# Mutating a nanobody against bacterial arsenate reductase

Target, bacterial arsenate reductase: MTVKKSPKRKRSARARARRVQFLHKPGCTTCTKARDFMERRGYQLQYRDLWKEPLSAAELEKLIGTRDHGEFLNTHSEVYREKKLAENPPTRREAVRMMAKEPGLIRRPLIVAGGRVVLGFDEKGMARLF

Starting nanobody (VHH): QVKLEESGGGLVQAGGSLRLSCAASGSTDSIDIMGWFRQAPGKEREFVADIMLLLPSTYYADSVKGRFTIYRDNYKNTVYLQMNSLKPEDTAVYYCNAVNMETLTEYWGQGTQVTVSS

Predicted structure:
């Protein structure tokens, strides 16, 4: 590694927009693929381990915003299956409460860039952040 | 169109404190980042601090870490800069800045003077 300082342009609007929050489970294959994709595009990832620092209900409400809360649910999770959420779709309030308790129910990675959110490995969504 | 209105500047002795405010109005749904820059006489404008608005995340210039705190009002598009342990080197015009990350459009306030006397 050569001696490199922060780029002179890291305070420009473009440089500031490259700083994103990357909410993940370390070691998750989907998260690793998304990380690699984002790093190749020059994003600076601020990692948040969803198991060590879970999202609060208030944080989840902000992230969901006007979006469909169902888009945030990890339909492949054991919790989703155990609670039969395909047959009994939760209300927004119920979904937020469950996701705050069970990080595995949240689609991952959850990528937050300014006002935009990308859920899971979404190549088109990640490409449009920049 | 976004308008930024700054307040809270003034004269203070070294070691003192000030709180700057920046209220955003207009098409504020498009604003993703708000923050502060400053410009001292004869120097280039420099970054001070900013905050991401959706899921709050703050970033500070090294020269102000531990002394300045940026935060927002949850119900308003208003950001505050709490400036503690002020030094004469902090004397500058402080500018509020807002960014639409989708278009990379920047908005700037008129600036507010902060003068720290020794």

The site includes a helical stretch of the target around Ala13, Arg14, Arg16 and Ala17, strand residues Arg19 and Gln21, helix residues Glu59, Lys62 and Leu63, and a loop at Gly114 and Gly115. Numbering is sequential along each chain, not an antibody scheme.

Structures and binding outcomes here are all computed, not measured. Each candidate is built on the baseline, the best design so far, and compared with it. Mutations are always in the binder.

## 1. Ile33Glu and Val99Leu

The predicted interface is about as good as the baseline's, so the starting design stays. In CDR1, Glu33 keeps isoleucine's packing on target Arg16 and adds salt bridges to Arg16 and Arg19. In CDR3, Leu99 rests on target Ala13 and Arg16, which valine only grazes. Binder Asp50, however, loses its bridge to Arg16, so the new charge pairing may partly just replace an old one.

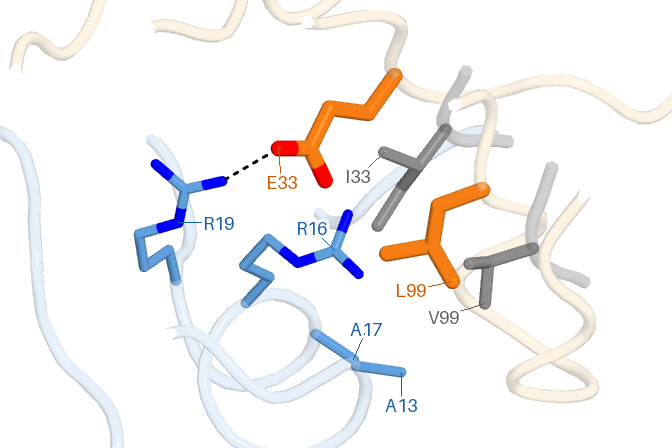
Ile33Glu and Val99Leu with target Ala13, Arg16, Ala17 and Arg19; in close-ups, old side chains are gray, new ones orange and target residues blue. In every panel, a dashed line is a polar contact in that particular model; some don't hold up in repeat predictions, and the text doesn't count them.

## 2. Leu55Ile, Asn97Asp and Val99Tyr

These mutations are expected to weaken binding greatly and are dropped. In CDR2, branched Ile55 keeps leucine's contacts with target Gln21, Glu59 and Leu63 but trades Leu23 and Val112 for Arg48 and the target's own Leu55. Asp97 turns a hydrogen bond to target Arg16 into a salt bridge, and Tyr99 lies against Ala13. Binder Met101 and Leu104 lose touch with target Ala17 and Arg14. Lost packing may outweigh the new bridge, though no mutation is isolated.

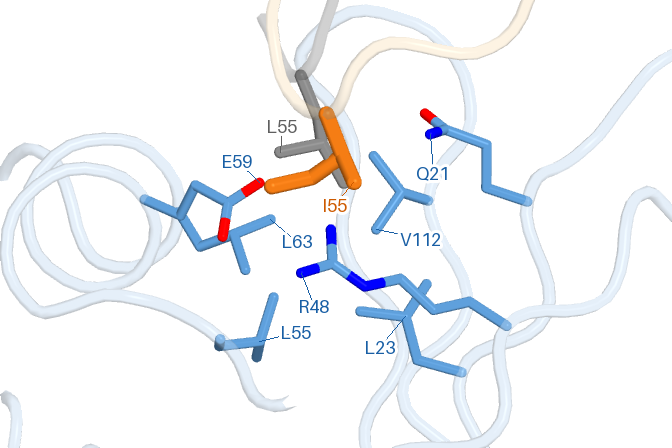
Leu55Ile with target Gln21, Leu23, Arg48, Leu55, Glu59, Leu63 and Val112.

## 3. Glu106Asp

The modelled outcome is a loss in target engagement, so Glu106 stays. This CDR3 glutamate packs on target Ala13 and forms a salt bridge with Arg16. Aspartate has the same charge but is one methylene shorter and hardly reaches either, suggesting that length matters here.

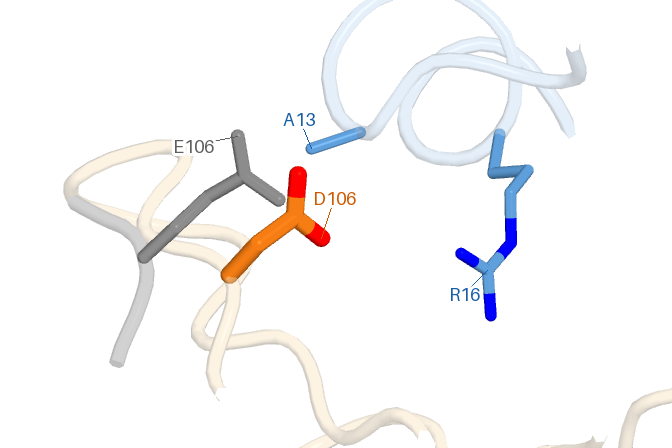
Glu106Asp with target Ala13 and Arg16.

## 4. Asp50Ser

Asp50Ser is expected to weaken the complex severely and is not kept. Asp50 in CDR2 bridges both Arg16 and Arg19 of the target, which a neutral serine cannot do. The candidate has no reliable pose, suggesting that this carboxylate anchors the interface.

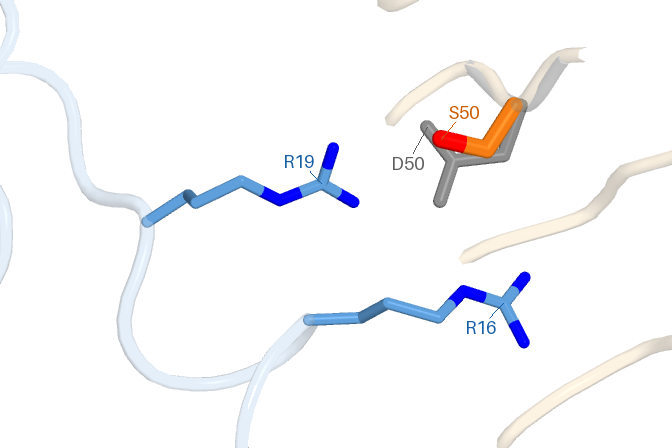
Asp50Ser, laid onto the earlier design's pose, with target Arg16 and Arg19.

## 5. Glu102Arg and Leu104Gly

The predicted effect on binding is unfavorable, and the baseline stands. In CDR3, Arg102 packs on target Arg116, which glutamate only brushes, but this brings like charges together. Gly104 gives up leucine's packing on target Arg14 and makes no stable contact. Binder Met101 also trades target Gly114 for Phe130. Either mutation could be responsible.

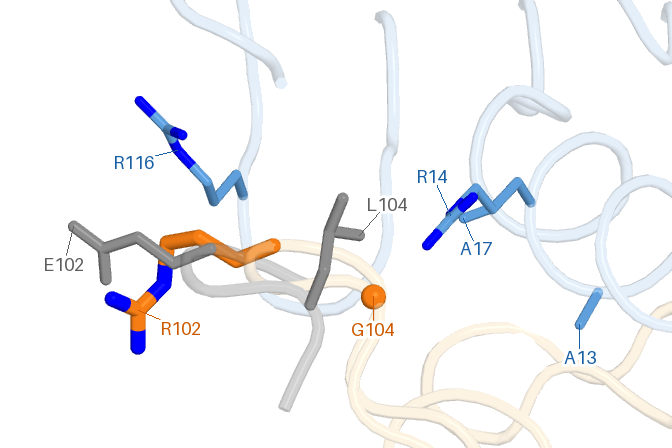
Leu104Gly and Glu102Arg with target Ala13, Arg14, Ala17 and Arg116.

## 6. Leu55Tyr

This candidate falls far short of the baseline in prediction and is dropped. Binder Leu55 sits among target Gln21, Leu23, Glu59, Leu63 and Val112, with a backbone hydrogen bond to Gln21. Tyrosine lies instead on Lys62, Gly114 and Gly115. The pose shifts, and binder Asp32 loses its hold on the glycine loop. The ring probably does not fit leucine's niche.

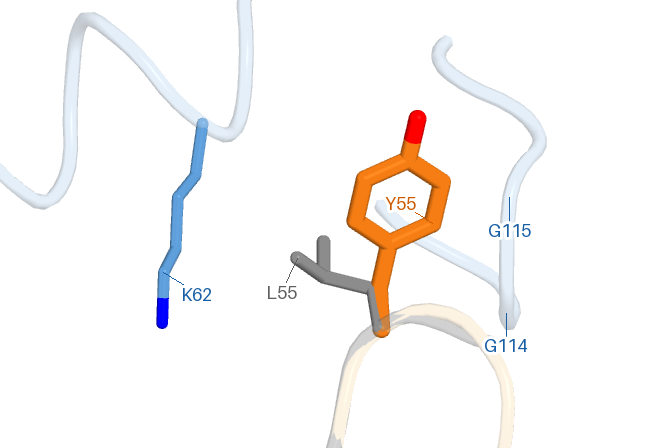
Leu55Tyr, with the old binder laid onto the new pose, beside target Lys62, Gly114 and Gly115.

## 7. Leu54Arg, Leu104Val and Glu106Ile

The computed interface is much poorer than the baseline's, and the set is discarded. No dependable pose emerges, so only the old contacts offer clues. Arginine would put a positive charge where Leu54 packs on target Lys62, Leu63 and the glycine loop. Valine shortens the side chain that reaches target Arg14, and isoleucine cannot keep the salt bridge to Arg16.

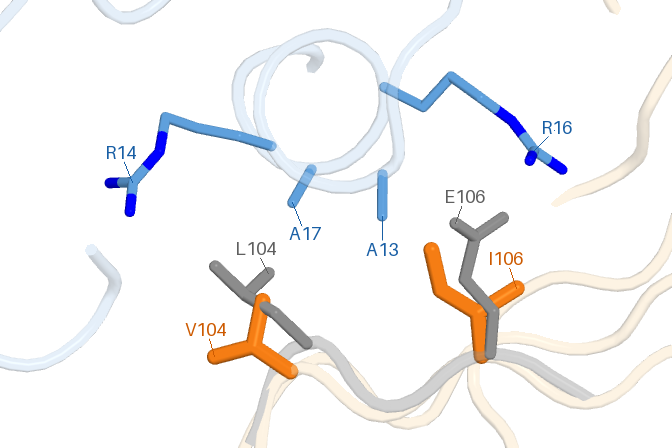
Leu104Val and Glu106Ile, laid onto the earlier design's pose, with target Ala13, Arg14, Arg16 and Ala17.

## 8. Ile33Ala and Met52Gln

This pair is expected to improve binding and becomes the baseline. Ala33 largely gives up isoleucine's contact with target Arg16. In CDR2, Met52 only packs on target Arg19, whereas Gln52 hydrogen bonds to that residue's backbone and to Gln21. An amide plausibly suits this polar stretch of strand, though the mutations are not tested separately. Binder Leu54 also gains a backbone hydrogen bond to target Lys62.

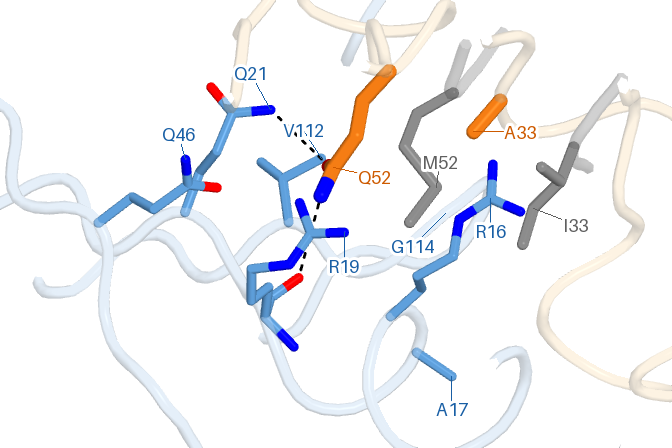
Met52Gln and Ile33Ala with target Arg16, Ala17, Arg19, Gln21, Gln46, Val112 and Gly114.

## 9. Gly35Asp

The modelled outcome is a large loss in engagement, so Gly35 stays. This CDR1 glycine scarcely meets target Arg16, while aspartate packs against it and forms a salt bridge. Binder Asp50 loses its own bridge to Arg16, and Leu54 comes off target Leu63. The added side chain may crowd a spot that is already well served.

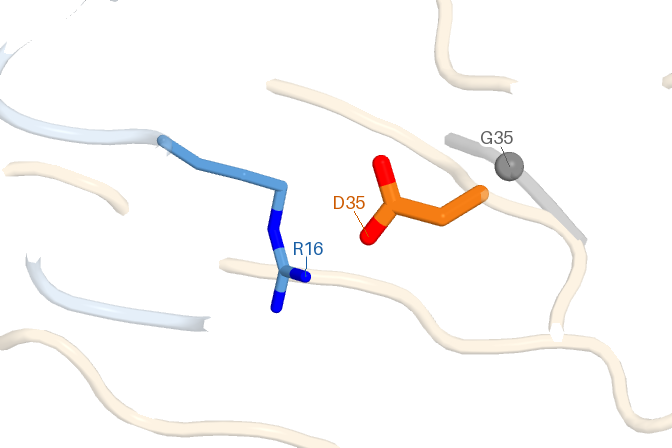
Gly35Asp with target Arg16.

## 10. Leu54Glu, Tyr59Leu and Glu106Phe

These mutations are expected to weaken the complex sharply, and none is kept. The prediction settles on no trustworthy pose. Glu54 puts a charge where leucine packs on target Lys62 and Leu63, Leu59 removes the CDR2 ring lying on Arg19, and Phe106 removes an acid paired with Arg16. Their separate costs are unknown.

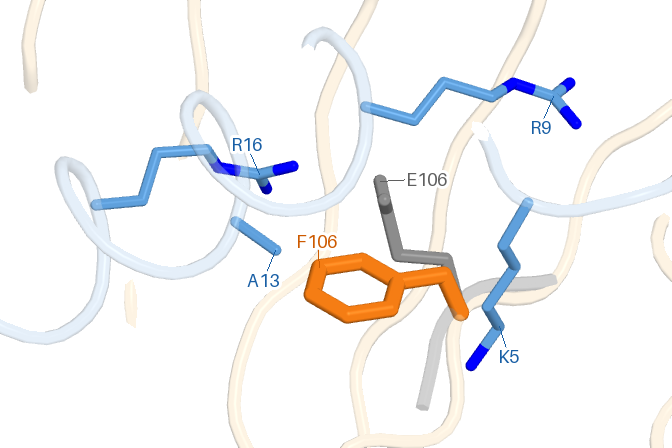
Glu106Phe, laid onto the earlier design's pose, with target Lys5, Arg9, Ala13 and Arg16.

## 11. Met101Phe

The predicted effect on binding is favorable, and Phe101 joins the baseline. It keeps methionine's packing on target Arg16, Ala17 and Gly114 and also reaches Phe130. The larger, rigid ring probably fills this mostly nonpolar patch better. Elsewhere, binder Thr58 gains a backbone hydrogen bond to target Gln46, while Leu54 loses its bond to Lys62.

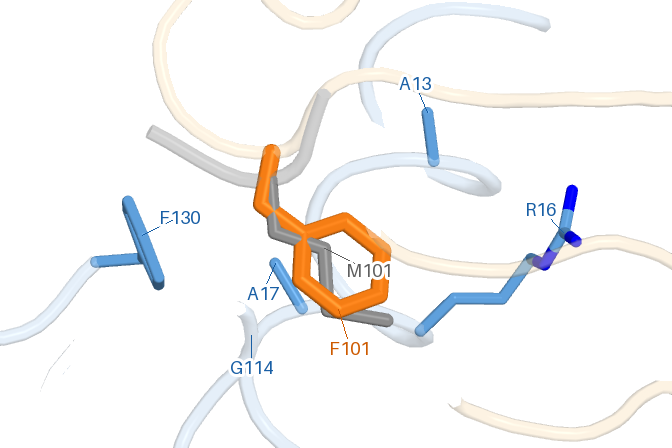
Met101Phe with target Ala13, Arg16, Ala17, Gly114 and Phe130.

## 12. Leu55Asn, Phe101Val and Leu104Met

This set is predicted to underperform the baseline by a wide margin and is dropped. It gives no credible pose. Asn55 brings a polar group to the niche by target Leu63, Val101 is probably too short to reach Phe130, and flexible Met104 replaces a leucine resting on Lys10, Ala13 and Arg14. Three packing sites change at once, so none can be singled out.

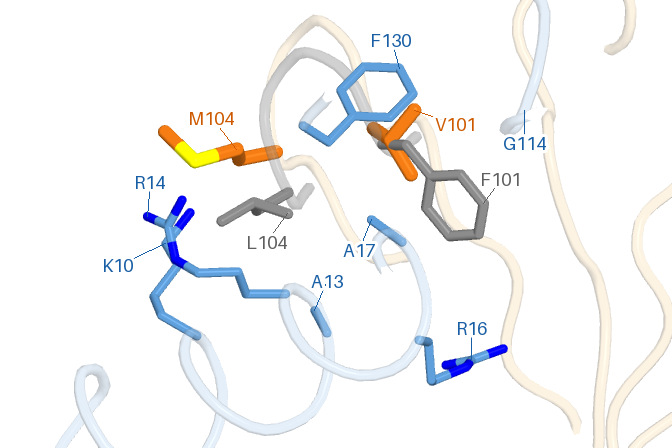
Phe101Val and Leu104Met, laid onto the earlier design's pose, with target Lys10, Ala13, Arg14, Arg16, Ala17, Gly114 and Phe130.

## 13. Thr28Ile, Pro56Asp and Val99Leu

The predicted interface is better than the baseline's, and all three carry forward. Position 28 in CDR1 makes no lasting target contact with either side chain. In CDR2, Pro56 grazes target Gln21, and Asp56 grazes Lys62. Leu99 extends valine's packing on target Arg16 to Ala13, while binder Asp32 loses its hydrogen bond to Gly115. The added packing may help, but Val99Leu also appears in candidate 1 with no net gain, so the contacts do not fully explain this result.

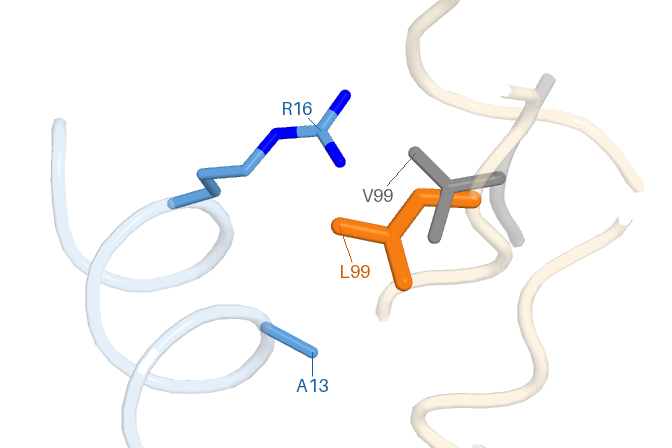
Val99Leu with target Ala13 and Arg16.

## 14. Ala33Gly, Leu55Arg and Tyr59Trp

These mutations are expected to weaken binding greatly, and the baseline holds. No pose is predicted with confidence. Gly33 removes only a marginal contact with target Arg16 but may loosen CDR1. Arg55 puts a long, charged side chain where leucine packs on target Glu59 and Leu63. Trp59 lacks the hydroxyl of a tyrosine that lies on Arg19 and hydrogen bonds to Gln44. Any of these could contribute.

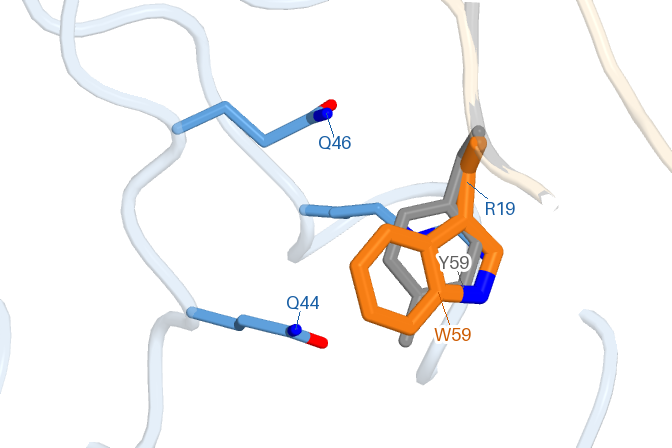
Tyr59Trp, laid onto the earlier design's pose, with target Arg19, Gln44 and Gln46.

## 15. Leu55Glu and Leu99Met

The modelled outcome is a large loss in engagement, with no reliable pose, and the pair is dropped. Glu55 would set a negative charge beside target Glu59 and nonpolar Leu63. Met99 is a milder change to the packing on target Ala13 and Arg16. Position 55 is the likelier cause, although it is not isolated here.

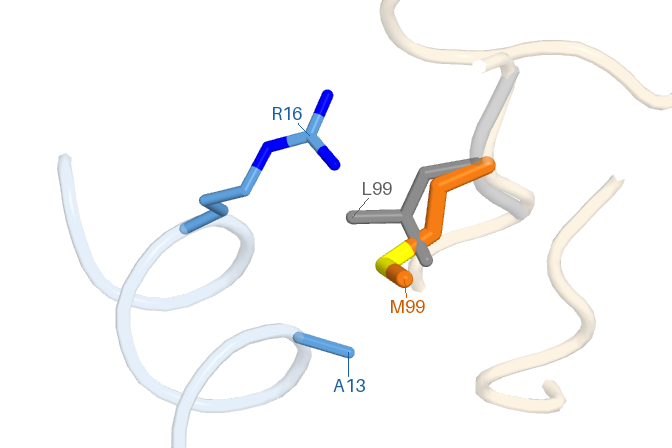
Leu99Met, laid onto the earlier design's pose, with target Ala13 and Arg16.

## The best design and what this target favors

Candidate 13 is the best design, carrying Thr28Ile, Ile33Ala, Met52Gln, Pro56Asp, Val99Leu and Met101Phe. It is predicted to bind far better than the start, with a confidently modelled interface.

Final sequence: QVKLEESGGGLVQAGGSLRLSCAASGSIDSIDAMGWFRQAPGKEREFVADIQLLLDSTYYADSVKGRFTIYRDNYKNTVYLQMNSLKPEDTAVYYCNALNFETLTEYWGQGTQVTVSS

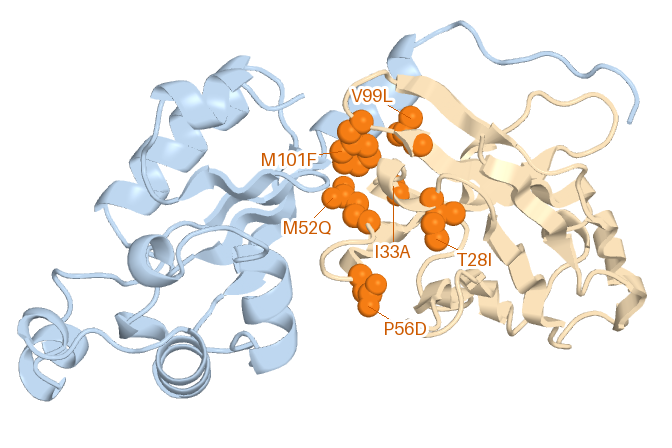
The whole final complex, with the target pale blue, the binder pale orange and side chains that differ from the start as orange spheres.

The predictions favor a binder organized around target Arg16 and Arg19. Binder Asp50 bridges both, and position 106 needs glutamate's length to reach Arg16. Asn97 adds a hydrogen bond to Arg16, while Tyr59 and Gln52 engage Arg19 through packing and a hydrogen bond to its backbone.

Around this charged core, the predictions favor well-fitted nonpolar side chains. Phe101, against target Ala17, Ala113, Gly114 and Phe130, is the only mutation predicted to help on its own. Leu99 and Leu104 cover the helix around target Ala13. Leu54 and Leu55 meet target Lys62, Glu59 and Leu63, and every candidate replacing either leucine fares far worse, though only Leu55Tyr is tested alone.

The changes to avoid are removing the charge at 50, shortening the acid at 106, placing a bulky ring at 55 and crowding more acids around target Arg16. New salt bridges from binder positions 33, 35 and 97 come with no predicted gain, and at 33 and 35 they coincide with the loss of Asp50's bridge to that arginine.